# Shaping a nanobody to a MerR family regulator

A phenylalanine sat on a strand of the target, with an arginine beside it and two more on a nearby helix. This patch of greasy and positively charged side chains belonged to a MerR family transcriptional regulator from Bacillota, and the binder facing it was a nanobody. Every structure and effect on binding described here was computed, and none was measured.

Target sequence: MTQYTSGQFAKLANATLRTIRYYDKEGLLKPSFVASNGFRFYNDNDLIKLQQILLFKYLGFSLAEIKSMNLNDVDPLTLSNALFVQKKMVEEKIG

Starting nanobody: EVQLVESGGGLVQAGGSLRLSCVASGITVEDDQLAWYRQPPGNERDWVATIVGDNLYYADSVKGRFTVSRDNAKNTLYLQMNSLEPEDTATYYCWDHDDGIWGQGTLVTVSS

Modelled complex:
């Protein structure tokens, strides 16, 4: 049951800290825990959710559309496989 | 590498004010979860205030007297301390929660 700071979490997902803070602010991805002194922490389940968000952004969905999808119901293994395939396709397109 | 350098500490009379500065390098103060802590002589380090994005958090003992802020252009975190009391005497530290880095501290002494 690993907890990550926002900075550690961003690094794990190859995302910026600004992106993580923005998703928290907009309600797209909230930290699993906010301490009484205001520090934010994320866990491994949150990492799966972030990967889902990033995949749908790559596919061209708006943040509003992604927010409406209720990502909690998506099978994580299926999403991870789809993300891997999409990432490979994008890498080949770029070159 | 991340570095935090505090300054602005000194001797001040009760009821006075001080502004502490924490100049950061290796991070962008706008993005990180940043906080002030203080360590009174002979005691443990206590949390004082946190700034995360637009959210501000304060320990009950300083609420209404201290204000945390930042200047993004100077990459600097501030702690404005008003209505200082002898109990505020401590070494004040800047903390970057995302990288786990402390500054070296700046001593504030409040005399009666």
């Amino acid at each position: 049951m690993t907890q990550y700071t926002s900075g550690q979490f961003a690094k794990l997902a190859n995302a910026t800290l600004r992106t993580i803070r923005y998703y928290d602010k907009e309600g797209l991805l909230k930290p699993s825990f906010v301490a009484s002194n205001g520090f934010r922490f994320y866990n491994d389940n949150d990492l799966i959710k972030l990967q889902q968000i990033l995949l749908f952004k790559y596919l061209g969905f708006s943040l509003a559309e992604i927010k409406s999808m209720n990502l909690n119901d998506v099978d994580p293994l299926t999403l991870s496989n789809a993300l891997f395939v999409q990432k490979k396709m994008v890498e080949e397109k770029i070159g | 590498e991340v570095q935090l350098v505090e300054s602005g500490g000194g001797l001040v009379q009760a009821g006075g004010s001080l502004r502490l500065s924490c100049v950061a390098s290796g991070i962008t103060v706008e993005d990180d979860q940043l906080a002030w802590y203080r360590q009174p002589p002979g005691n443990e380090r206590d949390w004082v205030a946190t700034i995360v994005g637009d959210n501000l958090y304060y320990a009950d003992s300083v609420k209404g007297r201290f204000t945390v802020s930042r200047d993004n252009a100077k990459n600097t975190l501030y702690l404005q301390m008003n209505s200082l009391e002898p109990e505020d005497t401590a070494t004040y530290y800047c903390w970057d929660h995302d990288d786990g880095i402390w500054g070296q501290g700046t001593l504030v002494t409040v005399s009666s």

Residues are numbered sequentially along each chain, not by an antibody scheme. The nanobody's Gln33, Ala35, Thr50, Trp95 and His97 surrounded the target's Phe39. Each variant carried a few swaps in the nanobody and was compared with the reference, the best design up to that point.

## The helical face and its neighbours

The first variant changed aspartate 32 to asparagine, valine 52 to proline and aspartate 54 to arginine. It ranked far lower, with no reliable placement on the target. Asp32 had rested on target Leu17 and Val52 on target Arg40. Proline may have distorted CDR2, or the added positive charge may have suited this basic site poorly.

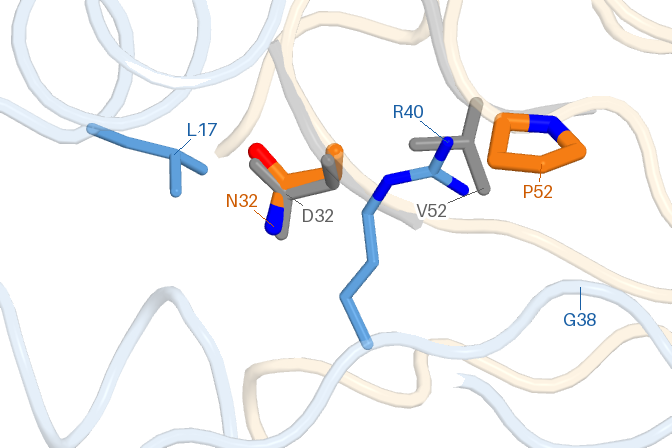
Valine 52 to proline and aspartate 32 to asparagine near target Leu17, Gly38 and Arg40, with old side chains gray, new ones orange and target residues blue. In every panel, a dashed line is a polar contact in that particular model; the description keeps to bonds found in a majority of the models.

Swapping aspartate 31 to glutamate and aspartate 98 to isoleucine was expected to give a much weaker binder. No dependable complex emerged. Asp31 had formed a salt bridge with target Arg18, and Asp98 had hydrogen-bonded to the backbone of target Ser6 and Gly7, which isoleucine's side chain cannot do.

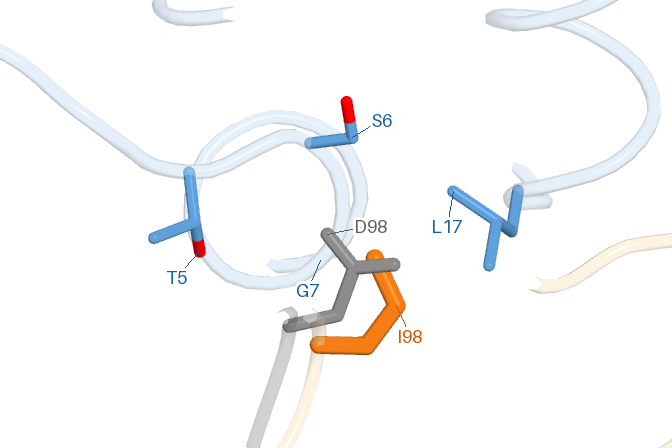
Aspartate 98 to isoleucine beside target Thr5, Ser6, Gly7 and Leu17.

With aspartate 32 to histidine and histidine 97 to isoleucine, the design ranked higher and became the reference. The partners stayed the same: His32 lay against target Leu17, and Ile97 against target Thr5, Phe39 and Phe41. Both swaps plausibly matched these largely nonpolar surfaces better, though their contributions could not be separated.

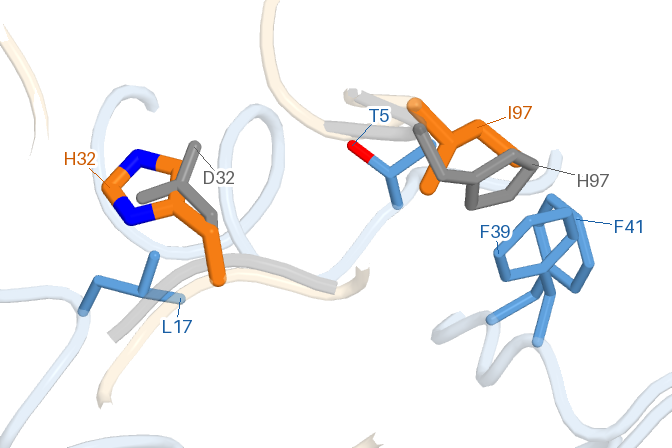
Histidine 97 to isoleucine and aspartate 32 to histidine with target Thr5, Leu17, Phe39 and Phe41.

Aspartate 31 to arginine, paired with isoleucine 97 to leucine, ranked lower. Leucine kept isoleucine's partners, whereas Arg31 replaced the salt bridge to target Arg18 with two positive charges close together. Repulsion was the more visible explanation.

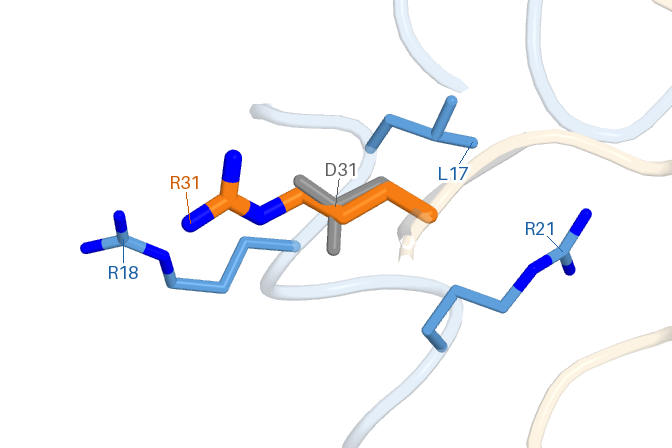
Aspartate 31 to arginine facing target Leu17, Arg18 and Arg21.

## The rim around target Arg40

A variant with asparagine 55 to glycine and glycine 100 to proline was expected to be a stronger binder, and it took over as the reference. The contacts did not explain why. Asn55 had only grazed target Arg40, neither new residue touched the target consistently, and Asp98 lost its bond to the target's Ser6 backbone. The loops may simply have held a more suitable shape.

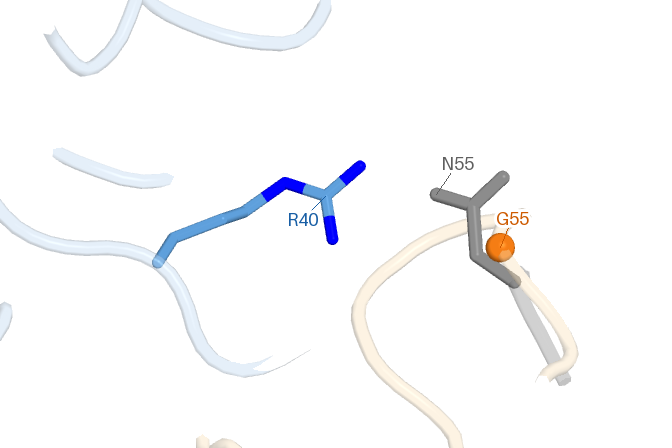
Asparagine 55 to glycine near target Arg40.

Changing aspartate 31 to tryptophan, threonine 50 to serine and valine 52 to tyrosine left the ranking about level, so the reference stayed. Trp31 gave up salt bridges but lay against target Leu17, Arg18 and Arg21, while Tyr52 reached target Arg21 and Arg40. Ser50 kept the hydrogen bond to the target's Asn37 backbone but lost touch with Phe39. Aromatic rings can stack on arginines, which perhaps offset the losses.

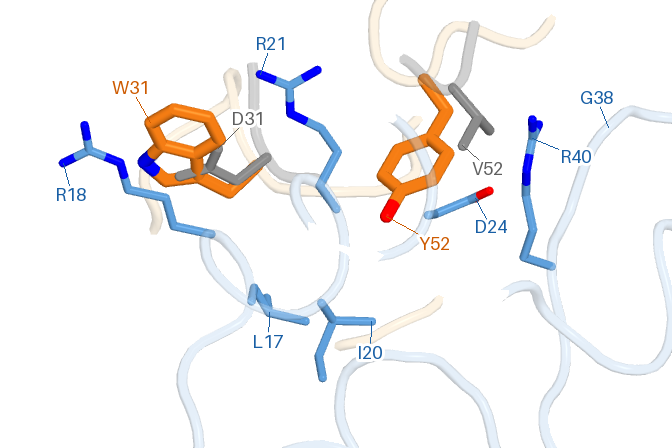
Aspartate 31 to tryptophan and valine 52 to tyrosine among target Leu17, Arg18, Arg21 and Arg40.

## Target Ser6 and the aromatic strand

Glutamine 33 to glutamate, aspartate 98 to asparagine and aspartate 99 to threonine together ranked higher and were carried forward. Glu33 retained glutamine's contacts, hydrogen-bonding to target Ser6 and the Arg40 backbone while lying against Phe39 and Arg40. Asn98 traded bonds with target Thr5 and Gly7 for one with Ser6, and touched Leu17. Thr99 made no lasting contact. Moving negative charge from CDR3 toward the target's arginines may have helped.

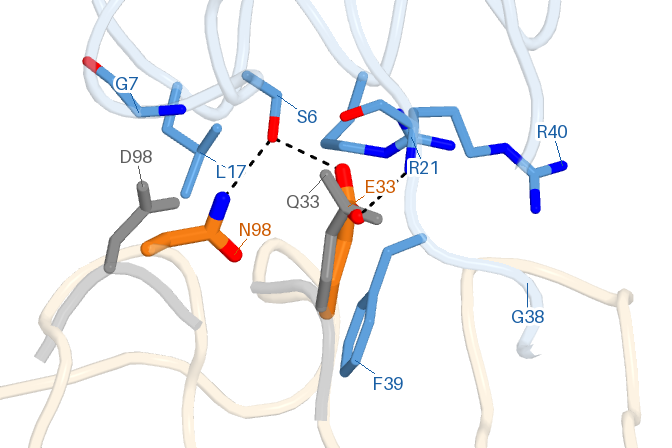
Glutamine 33 to glutamate and aspartate 98 to asparagine with target Ser6, Gly7, Leu17, Phe39 and Arg40.

A much weaker binder was expected from glutamate 33 to arginine with isoleucine 97 to asparagine. The nanobody settled in a different pose, where Arg33 paired with target Glu65 and Asn97 had no steady partner. An added positive charge and a lost hydrophobic side chain probably made the original site less attractive.

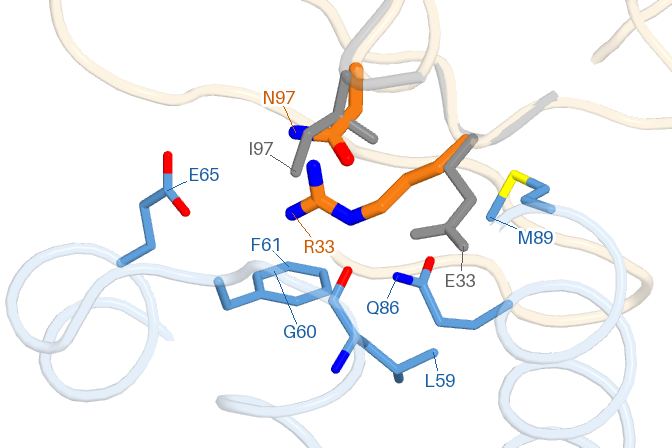
Glutamate 33 to arginine and isoleucine 97 to asparagine with target Leu59, Gly60, Phe61, Glu65 and Met89, the old binder laid onto the new pose.

Valine 52 to aspartate plus asparagine 98 to aspartate ranked far lower. Asp52 did form salt bridges with target Arg21 and Arg40, but Asp31 lost target Arg18, and both His32 and residue 98 left target Leu17. Asp98 bonded to target Thr5 instead of Ser6. The new ion pairs apparently came at the expense of the fit along the helix.

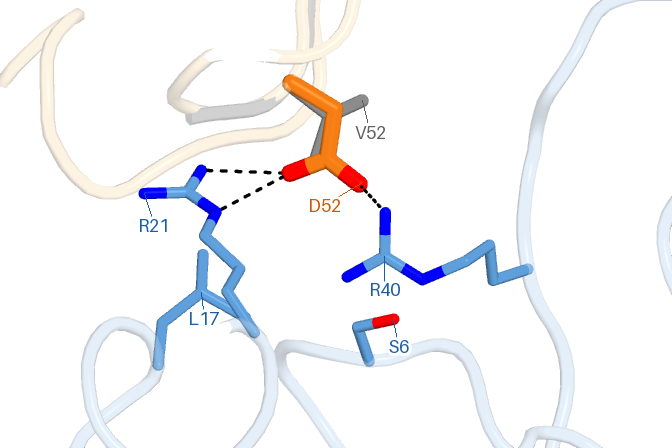
Valine 52 to aspartate near target Ser6, Leu17, Arg21 and Arg40, the old binder laid onto the new pose.

The ranking fell with tryptophan 95 to isoleucine and asparagine 98 to serine. Ile95 no longer reached target Phe39, Ser98 lost the bond to target Ser6, and Glu33 slipped off target Phe39 and Arg40. The smaller side chains seemed to leave the centre of the interface poorly supported.

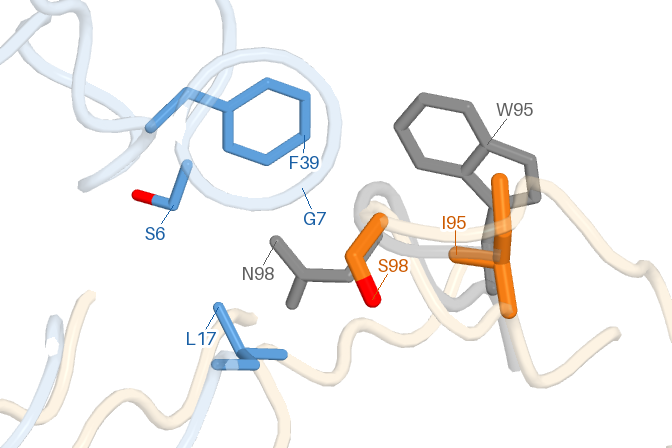
Asparagine 98 to serine and tryptophan 95 to isoleucine with target Ser6, Gly7, Leu17 and Phe39.

## The turn leading into target Phe39

Combining aspartate 31 to isoleucine, alanine 35 to leucine and tyrosine 57 to valine ranked far lower, and the pose became uncertain. Tyr57 had covered target Asn37 and Gly38 and hydrogen-bonded to Arg40, a span valine cannot match. Leu35 may also have crowded target Phe39, and Ile31 could form no salt bridge.

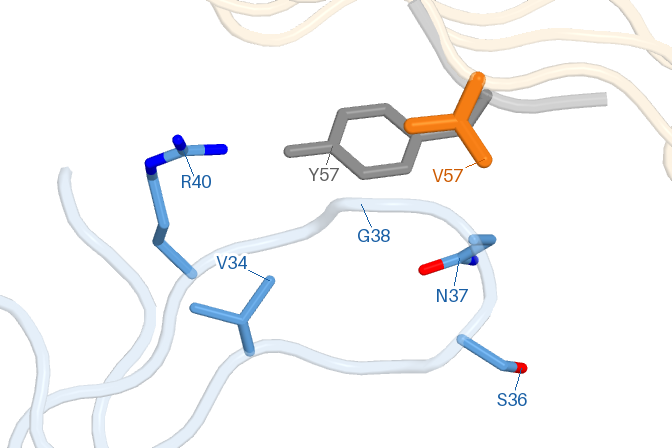
Tyrosine 57 to valine beside target Asn37, Gly38 and Arg40.

The variant with valine 52 to serine, isoleucine 97 to leucine and asparagine 98 to aspartate was expected to be a far weaker binder. Ser52 hydrogen-bonded to target Arg40, and Glu33 gained a salt bridge there. However, Leu97 missed target Phe41, and Asp98 exchanged target Ser6 and Leu17 for Thr5 and Gly7. The polar gains apparently did not make up for the lost packing.

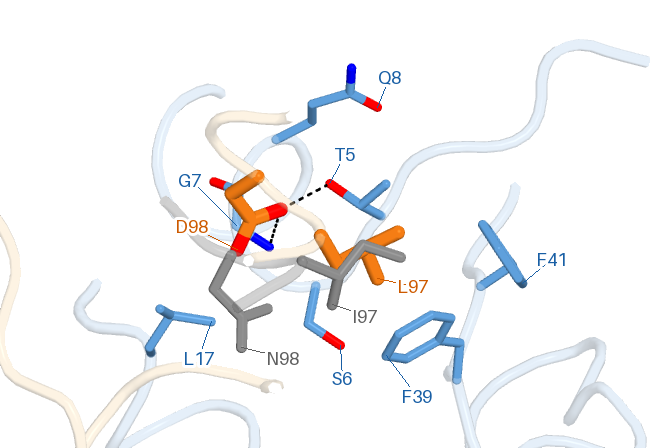
Asparagine 98 to aspartate and isoleucine 97 to leucine with target Thr5, Ser6, Gly7, Leu17, Phe39 and Phe41.

Threonine 50 to valine, alongside asparagine 98 to serine, ranked far lower and yielded no trustworthy pose. Valine has threonine's shape but lacks the hydroxyl that can bond to the target's Asn37 backbone. Ser98 had appeared earlier in a milder drop, which cast suspicion on Val50 without isolating it.

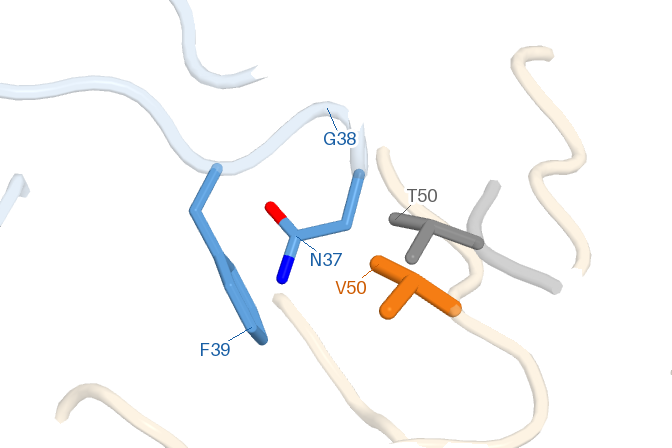
Threonine 50 to valine against target Asn37, Gly38 and Phe39.

## The target's arginines

Aspartate 31 to arginine with histidine 32 to aspartate was expected to make a weaker binder. Arg31 again put a like charge beside target Arg18. Asp32 still touched target Leu17, but Asn98 no longer did. The outcome fitted repulsion at position 31, although the return to Asp32 could have contributed.

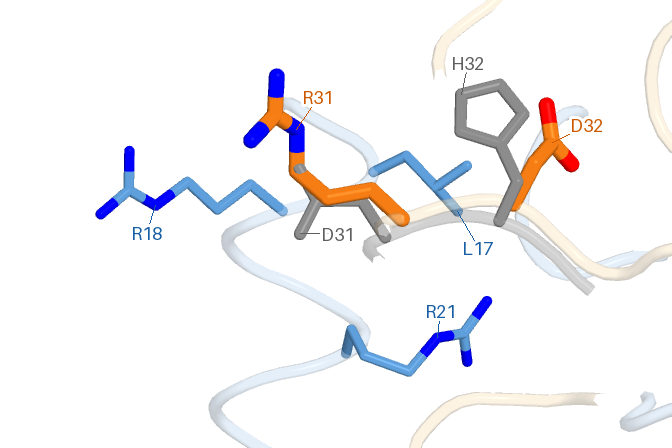
Aspartate 31 to arginine and histidine 32 to aspartate facing target Leu17, Arg18 and Arg21.

A design carrying aspartate 31 to glutamate, tyrosine 57 to arginine and isoleucine 97 to arginine ranked far lower. Its position on the target was unresolved. In the original pose, Arg57 would have approached target Arg40, and Arg97 would have brought charge onto the target's phenylalanines.

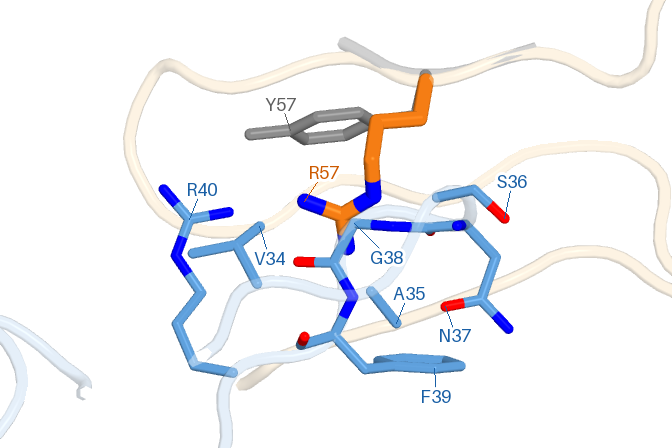
Tyrosine 57 to arginine near target Asn37, Gly38, Phe39 and Arg40, the variant laid onto the earlier design's pose.

Threonine 50 to arginine, tyrosine 57 to arginine and asparagine 98 to tyrosine also ranked far lower, without a convincing complex. Two long, positive side chains probably fitted badly near target Asn37 and Arg40, and tyrosine may have been too bulky beside target Ser6.

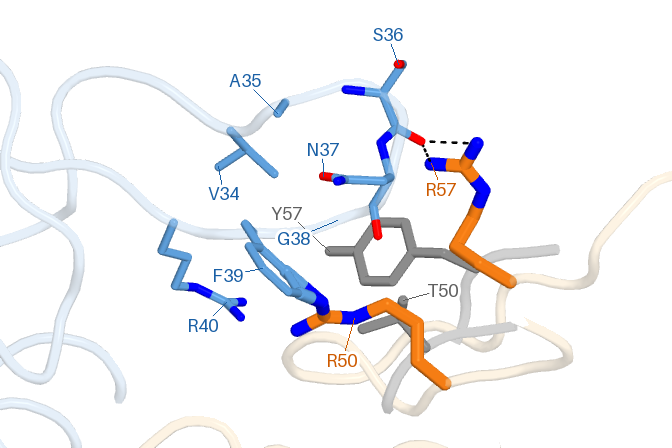
Tyrosine 57 to arginine and threonine 50 to arginine along target Asn37, Gly38, Phe39 and Arg40.

## Both sides of target Phe39

For glutamate 33 to arginine with valine 52 to aspartate, the expectation was a much weaker binder. No clear pose formed. Both original residues had rested on target Arg40, and Arg33 would have confronted it with a like charge. Each swap had already featured in a steep drop.

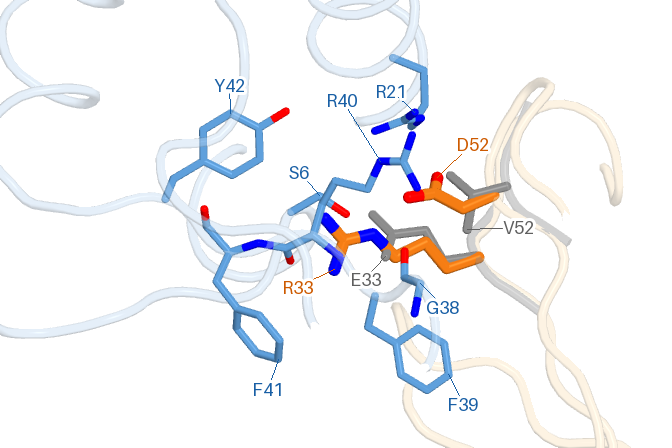
Glutamate 33 to arginine and valine 52 to aspartate around target Ser6, Arg21, Phe39 and Arg40, the variant laid onto the earlier design's pose.

Glutamate 33 to leucine and threonine 50 to glycine sent the ranking far lower, and the nanobody could not be placed reliably. The pair removed side chains able to hydrogen-bond with target Ser6, Asn37 and Arg40, suggesting that Phe39's neighbours needed polar partners.

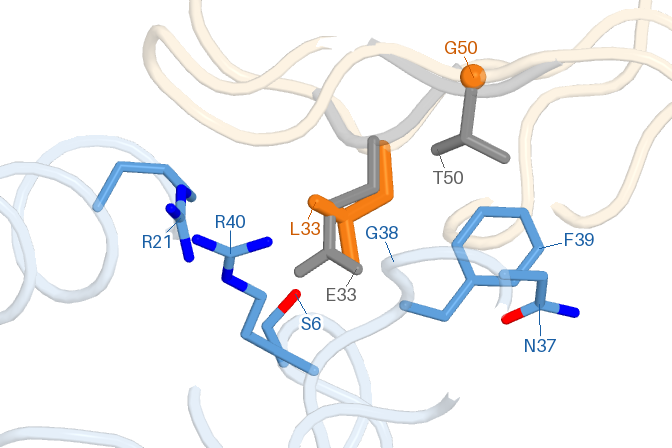
Glutamate 33 to leucine and threonine 50 to glycine with target Ser6, Asn37, Phe39 and Arg40, the variant laid onto the earlier design's pose.

Valine 52 to threonine with isoleucine 97 to valine ranked far lower. Thr52 only brushed target Gly38 and Arg40, Val97 kept target Phe39 but lost Thr5 and Phe41, and Asn98 left target Leu17. New salt bridges, from Asp31 to target Arg21 and from Asp54 to target Arg40, evidently did not compensate for the looser packing.

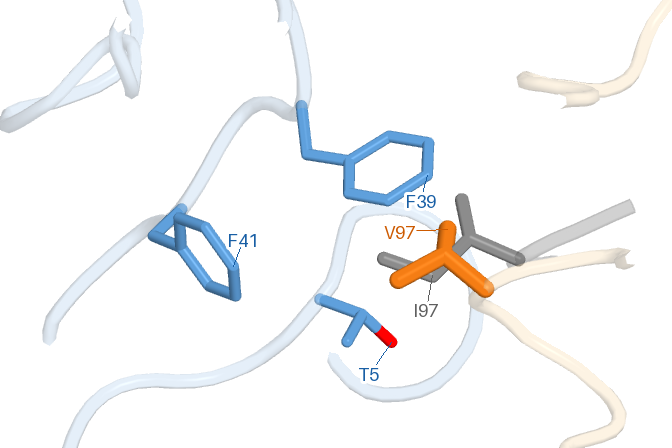
Isoleucine 97 to valine beside target Thr5, Phe39 and Phe41.

## The whole interface

The best design overall was the reference that introduced Glu33, Asn98 and Thr99, and it also carried His32, Gly55, Ile97 and Pro100. It ranked far higher than the starting nanobody, with moderate confidence in its predicted interface.

Final nanobody: EVQLVESGGGLVQAGGSLRLSCVASGITVEDHELAWYRQPPGNERDWVATIVGDGLYYADSVKGRFTVSRDNAKNTLYLQMNSLEPEDTATYYCWDINTPIWGQGTLVTVSS

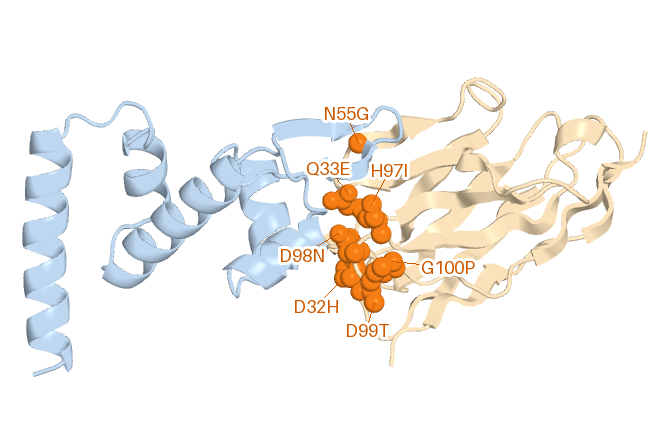
The final complex, with the target pale blue, the binder pale orange and side chains that differ from the start as orange spheres.

Because swaps always came in groups, the preferences at single positions were inferences. The predictions favored enclosing target Phe39 with the nanobody's small Ala35, large Trp95 and hydrophobic Ile97, which also reached target Thr5 and Phe41. Around that core they favored hydrogen-bonding side chains: Glu33 and Asn98 toward target Ser6, Thr50 toward the target's Asn37 backbone and Tyr57 toward target Arg40.

On the helix, they favored His32 against target Leu17 and Asp31 opposite target Arg18, though tryptophan at 31 was tolerated in one combination. Position 52 fared best with valine or tyrosine lying against target Arg40. They disfavored new arginines facing this basic site, small polar residues at 52, smaller side chains at 95 or 97, and salt bridges gained at the cost of close packing.